Mutating a nanobody against an acyl-CoA thioester hydrolase

The target, an acyl-CoA thioester hydrolase from Desulfuromonadales: MPQAAVEFEVRYAETDQMGVVHHANYLVWFELARTRYCAEAGLPYPEIEARGYLMIITRAEQDYRRAARYGDTIRASCRLDRISRRGLQFNYRIERGDELLTTGSTRHIWVKKDSLQPCSLPGELQEKFTDRDK

The starting binder, a 118-residue nanobody: QVQLVESGGGLVQAGGSLRLSCAASRSNFPLFYMGWYRQAPGKQRELVADIFIGGSTSYADSVKGRFTIARDNAKNTAYLQMNSLKPEDTAVYYCNAGDVDDDFDALWGQGTQVTVSS

Predicted structure:
């Protein structure tokens, strides 16, 4: 079950009036891990786009368990949960050391870049994502 | 709960035509995609054609130019017009459909036999 991860420190600008990381920033952290995942699978976002496709988020879920704060060192990780020719789902973990802070998922559909219409991804491109799991 | 009701299969001579239909029962909204897969004995299930709610379509190379998929969103029904049928089109045809948010819980019909005699 391969996954991709990025590590970084929480920046002051990511915190809100409550002194903790604003919930919207977790989606940005998911994106960092997701773009790393796609690159490691051999289909970085620019390559997907050059082939005429986009991944468009249709659903995002987050479960906040513990707060992240300014100066924390965060590990954001992403794994592919499911994929079809019509879309895919990624699952995420946000950790501080051994402590789980947040989990989440994003669901995406494939669209044609030029028309923004939903479409099926060619099977050979889909296989690049699933071949990492072998 | 949404169910797919398939119809239109049967026996036809080579060169003939059939029209398959697939209706989503008890659905209050158009499904994100609808389409057909087929499976011949001893072979893996393969995509034949699909159509998205916005009208974009895709076809297997083996049926391009002979098969046409269409949908009626008001009836939540898809149609597969199969022309110039060949014996190698003989298979069980399965309707497939799903919602944008539940792509991985896609619905499958029971299957419809299509037999093309020489």

The site lay on target strands around Thr58, Arg82 to Gln89 and Arg107 to Lys112, with loops supplying Arg85, Arg86 and Gln117 to Ser120. Nanobody numbering is sequential rather than an antibody scheme. All structures and effects on binding here were computed, not measured in a laboratory. Each mutant was made from the best design so far, called the parent.

The first mutation was Phe52→Tyr in the binder's CDR2. The starting design had no reliable pose, so the phenylalanine had no known partners. Predicted recognition of the target was about equal to the parent's. The mutant also lacked a dependable pose and was not kept.

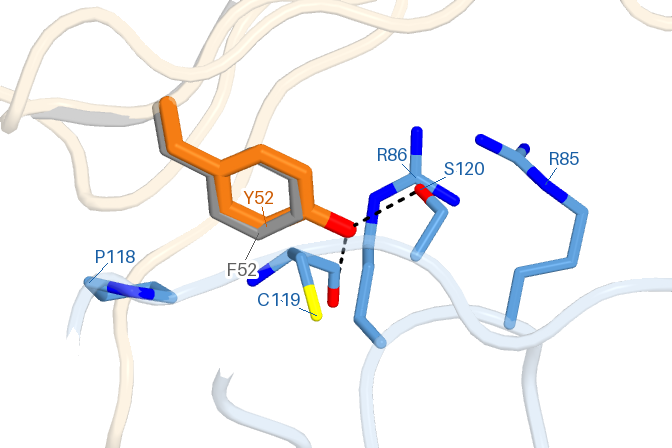
Binder Phe52→Tyr near target Arg86 and Pro118 to Ser120, with the old side chain gray, the new one orange and target residues blue. Throughout, dashed lines are the polar contacts of just the one model drawn; the text goes by what most predictions agree on, which may be fewer bonds.

Phe52→Val changed the same residue, still without assignable contacts. The predicted effect was reduced binding, and the mutant was dropped. Valine is much smaller, but with neither design placed confidently, no contact could explain the loss.

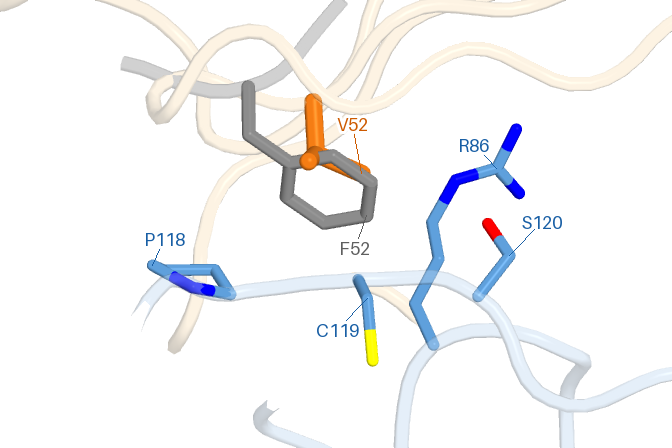
Binder Phe52→Val with target Arg86 and Pro118 to Ser120.

Ser56→Val altered another CDR2 residue with no established partners. In this binder it greatly improved predicted binding, and the mutant became the parent. A confident pose emerged, with Val56 against target Gln117 and Cys119. A nonpolar, branched side chain probably suited the cysteine and the glutamine's carbon stem better than a small, polar serine.

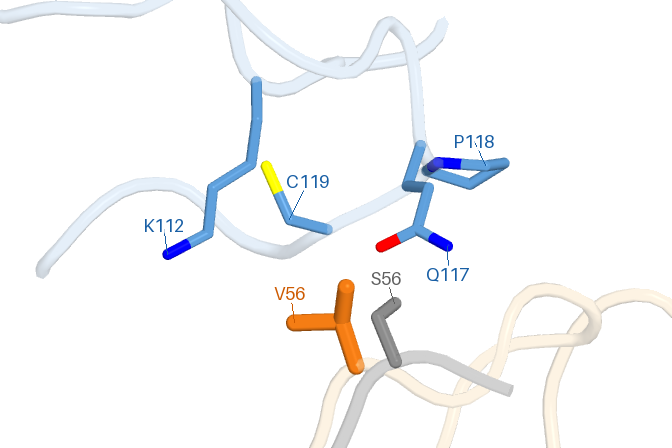
Binder Ser56→Val with target Lys112 and Gln117 to Cys119.

Tyr33→Phe removed the hydroxyl from a CDR1 residue resting on target Arg86. Here the mutation lowered predicted binding and was discarded. The ring still met Arg86, and binder Asp50 gained a hydrogen bond to target Ser120, but binder Phe32, Ser58 and Phe104 lost contacts with target Arg86, Arg85 and Gln89, respectively. The hydroxyl may have helped position the binder, though it had no modelled hydrogen bond to the target.

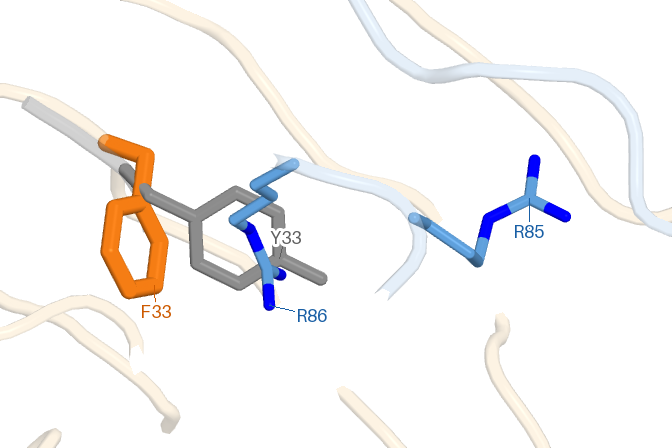
Binder Tyr33→Phe with target Arg85 and Arg86.

Phe52→Leu replaced a binder ring that now lay against target Arg86, Pro118, Cys119 and Ser120. This form was predicted to perform far worse than the parent and was rejected. The pose became uncertain. As valine had hinted, hydrophobicity alone seemed insufficient here, perhaps because a flat ring fits arginine and proline better.

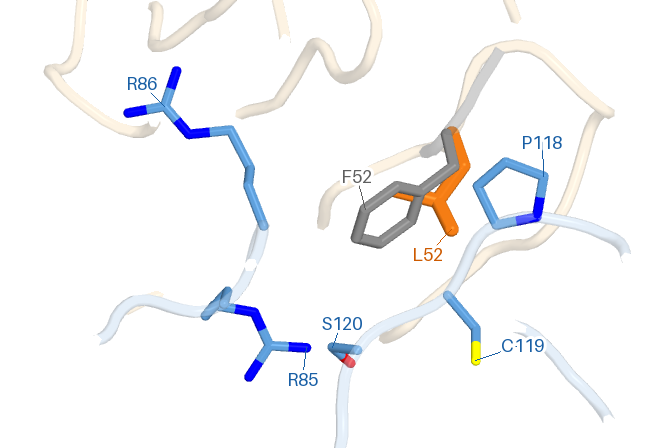
Binder Phe52→Leu, laid onto the parent's pose, with target Arg86 and Pro118 to Ser120.

Tyr33→Asp put an acid in place of the binder ring touching target Arg86. Predicted binding was severely weakened, and the parent stayed. No reliable pose remained. Although aspartate can pair with arginine, its charge apparently could not replace the ring's broad surface.

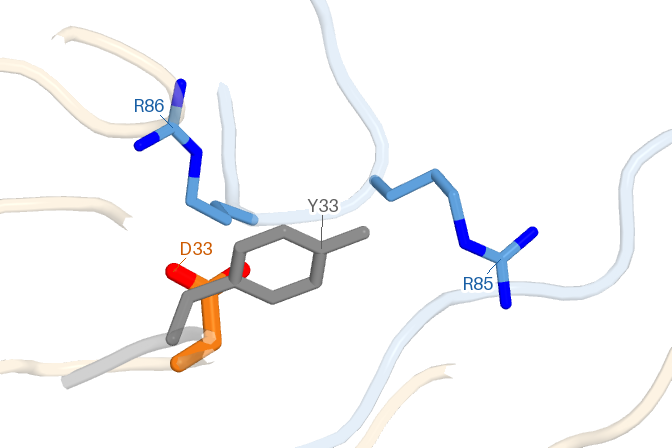
Binder Tyr33→Asp, laid onto the parent's pose, with target Arg85 and Arg86.

Phe52→Tyr was then tried in the Val56 parent, where the phenylalanine contacted target Arg86 and Pro118 to Ser120. Predicted recognition improved, and this mutant became the parent. Tyrosine kept those contacts and added hydrogen bonds to Arg86 and Ser120. Binder Asp50 gained a salt bridge, and Tyr37 a hydrogen bond, to Arg86, while binder Phe32 and Phe104 lost some packing. The mutation had been neutral earlier, so its hydroxyl probably paid off only once Val56 had settled the pose.

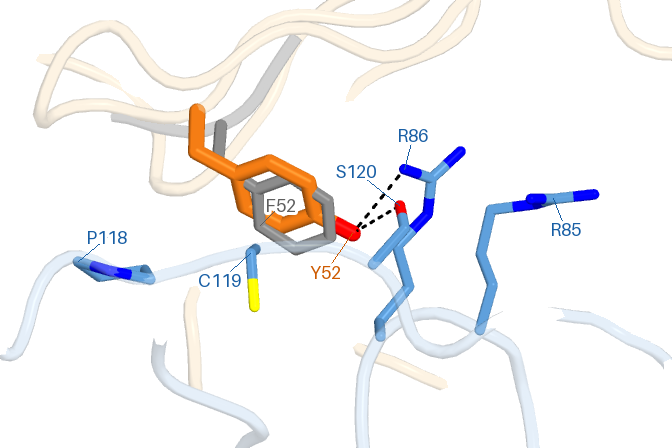
Binder Phe52→Tyr with target Arg85, Arg86 and Pro118 to Ser120.

Asp103→Leu changed a CDR3 residue that hydrogen-bonded to target Ser84 and leaned on Arg86. The prediction was enhanced binding, and the mutation was carried forward. Leu103 bonded to Ser84 through its backbone and packed against Arg86, Gly87 and Ile109. Binder Phe104 gained contacts with target Gly87, Leu88 and Gln89, although Tyr37 lost its hydrogen bond. Despite the nearby arginine, this spot seemed to prefer nonpolar bulk to an acid.

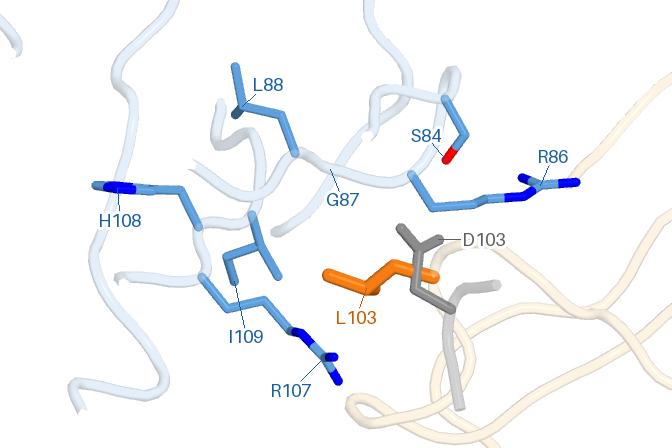
Binder Asp103→Leu with target Ser84, Arg86, Gly87 and Ile109.

Leu103→Ile moved the branch point of the binder side chain touching target Arg86, Gly87 and Ile109. It had essentially no effect on predicted binding, so leucine stayed. Isoleucine preserved the backbone bond to Ser84 and traded Ile109 for target Arg107, which binder Phe104 also reached. Either nonpolar shape appeared to fit.

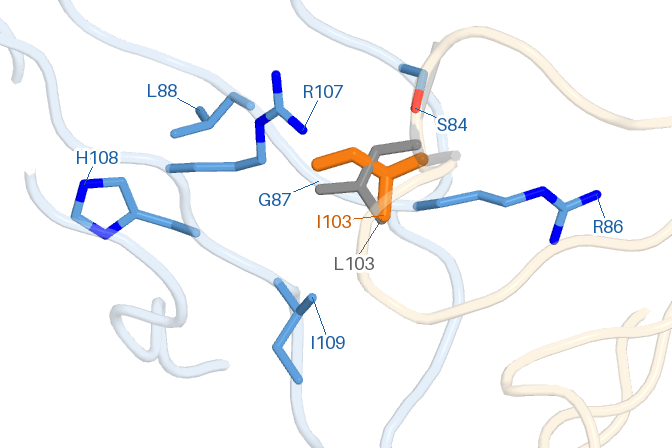
Binder Leu103→Ile with target Ser84, Arg86, Gly87, Arg107 and Ile109.

Ser58→Asp added a charge to a CDR2 residue that only grazed target Arg85 and Ser120. Here predicted binding held steady, and the parent was retained. Asp58 formed a salt bridge with Arg85, and binder Asn96 gained a hydrogen bond to Arg86. The new pairing may only have repaid the cost of stripping water from the charges.

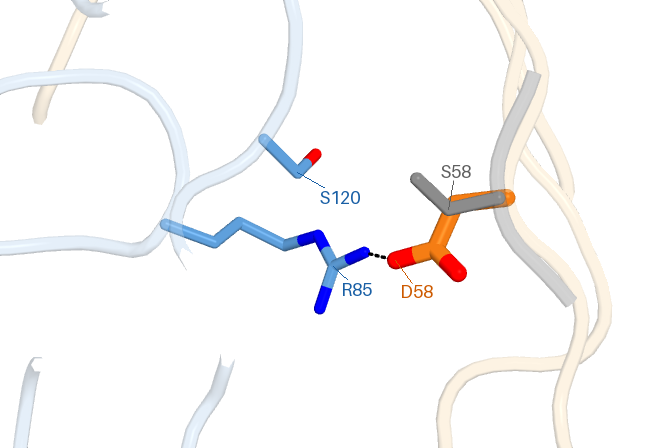
Binder Ser58→Asp with target Arg85 and Ser120.

Val56→Ile lengthened the binder side chain lying on target Gln117 and Cys119. This form was predicted to perform on a par with the parent and was not adopted. Isoleucine kept both contacts and also reached target Lys112. Valine presumably already covered the useful surface.

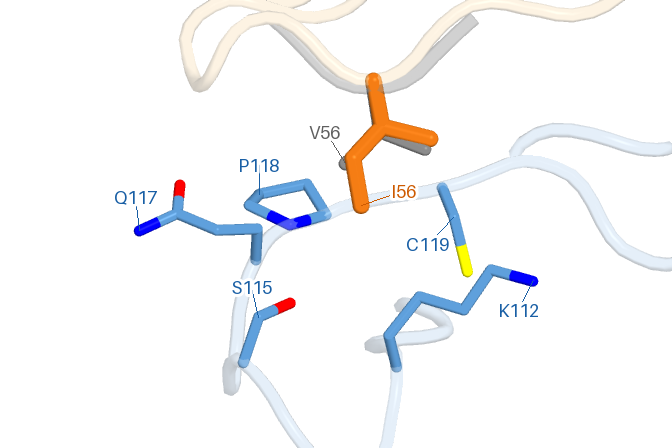
Binder Val56→Ile with target Lys112, Gln117 and Cys119.

Tyr33→Arg exchanged the binder ring on target Arg86 for a positive side chain. Predicted binding was sharply weakened, and the mutant was dropped. Arg33 still touched Arg86, bringing like charges together. That target residue lost its salt bridge to binder Asp50 and its hydrogen bond to Tyr52, while gaining one to the Leu103 backbone. Repulsion probably compounded the loss of the ring.

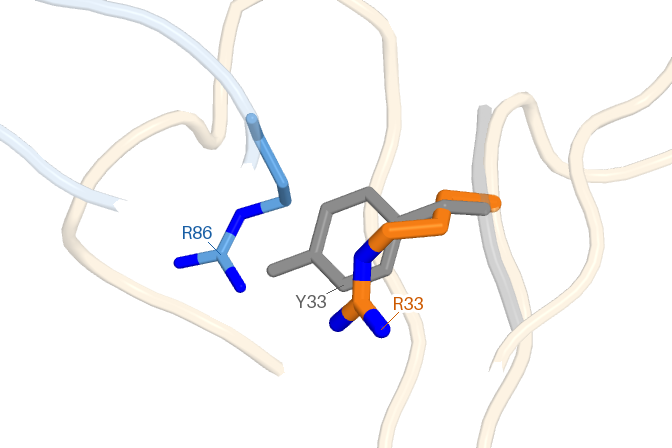
Binder Tyr33→Arg with target Arg86.

Tyr33→Pro again replaced the binder tyrosine resting on target Arg86. Predicted recognition was far poorer than the parent's, and the mutant was set aside. It could not be placed with confidence. Proline lacks the aromatic face and restricts the backbone, and either could have been responsible.

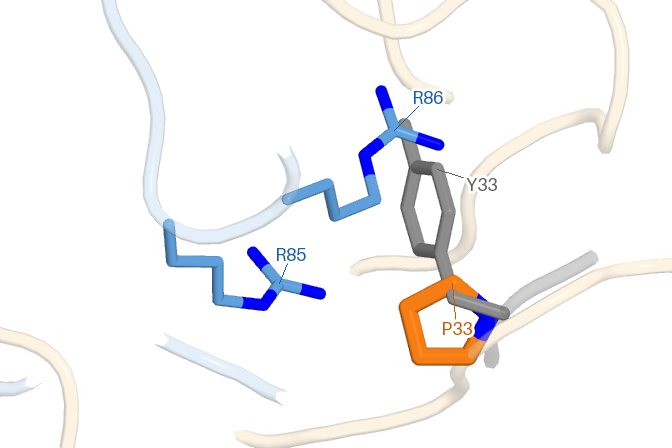
Binder Tyr33→Pro with target Arg85 and Arg86.

Tyr52→Trp enlarged the binder ring that packed against target Arg86 and Pro118 to Ser120 and hydrogen-bonded to Arg86 and Ser120. The prediction was reduced binding, so tyrosine stayed. Tryptophan kept the packing and the Ser120 bond but lost the bond to Arg86. Binder Val56 slipped off target Gln117 and Asp50 lost its packing on Arg86, though Asn96 and Phe104 gained contacts. The larger ring may have nudged its neighbours out of place.

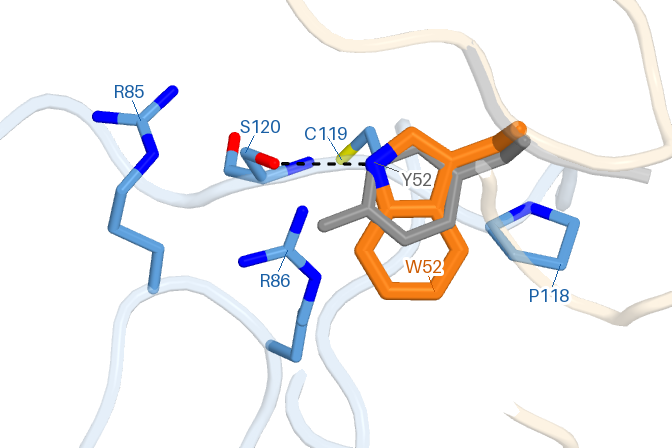
Binder Tyr52→Trp with target Arg86 and Pro118 to Ser120.

Asn96→Tyr changed a CDR3 residue that scarcely reached target Arg86. It made no real difference to predicted binding and was not kept. Tyr96 was equally peripheral, yet Arg86 swapped its links to binder Asp50 and Tyr52 for hydrogen bonds to Tyr33 and the Leu103 backbone. The arginine apparently had alternative arrangements, a warning against explaining any result by one bond.

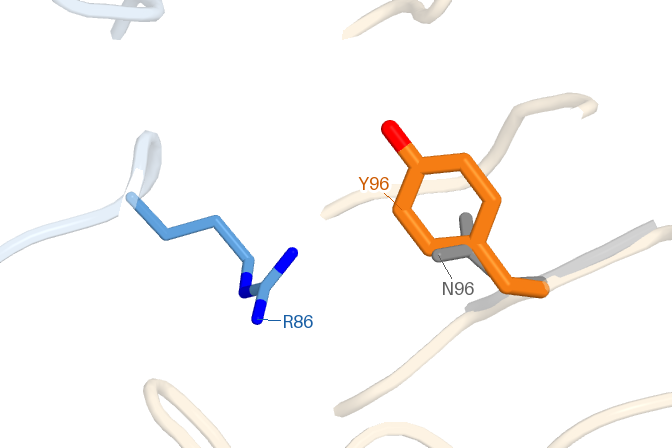
Binder Asn96→Tyr with target Arg86.

The best design combined Ser56→Val, Phe52→Tyr and Asp103→Leu. It had a confident modelled interface and was predicted to bind far better than the start.

Its sequence: QVQLVESGGGLVQAGGSLRLSCAASRSNFPLFYMGWYRQAPGKQRELVADIYIGGVTSYADSVKGRFTIARDNAKNTAYLQMNSLKPEDTAVYYCNAGDVDDLFDALWGQGTQVTVSS

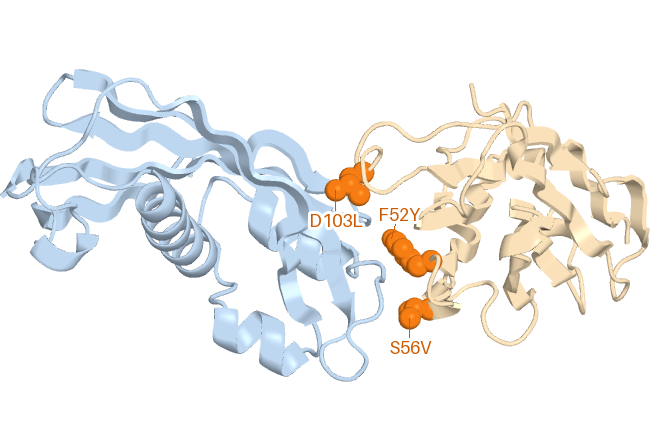
The final complex, with the target pale blue, the binder pale orange and side chains that differ from the start as orange spheres.

The predictions favored a binder that surrounded target Arg86 with tyrosines at positions 33 and 52, the latter also covering target Pro118 to Ser120. They favored valine or isoleucine at binder position 56, against target Gln117 and Cys119, and leucine or isoleucine at 103, beside target Gly87 with a backbone bond to Ser84. Binder residues that were never varied completed the modelled interface, notably Asp50 pairing with target Arg85 and Arg86, Asp105 pairing with Arg82, Phe32 on Ile109 and Pro118, and Phe104 across the strands flanking the arginine loop.

The predictions disfavored every replacement tried for binder Tyr33, especially charged residues and proline, along with aliphatic residues or tryptophan at 52, serine at 56 and aspartate at 103. An extra acid at 58 or a ring at 96 added nothing. Although the site was rich in arginine, the predicted gains came from nonpolar packing and a well-placed hydroxyl rather than from added negative charge.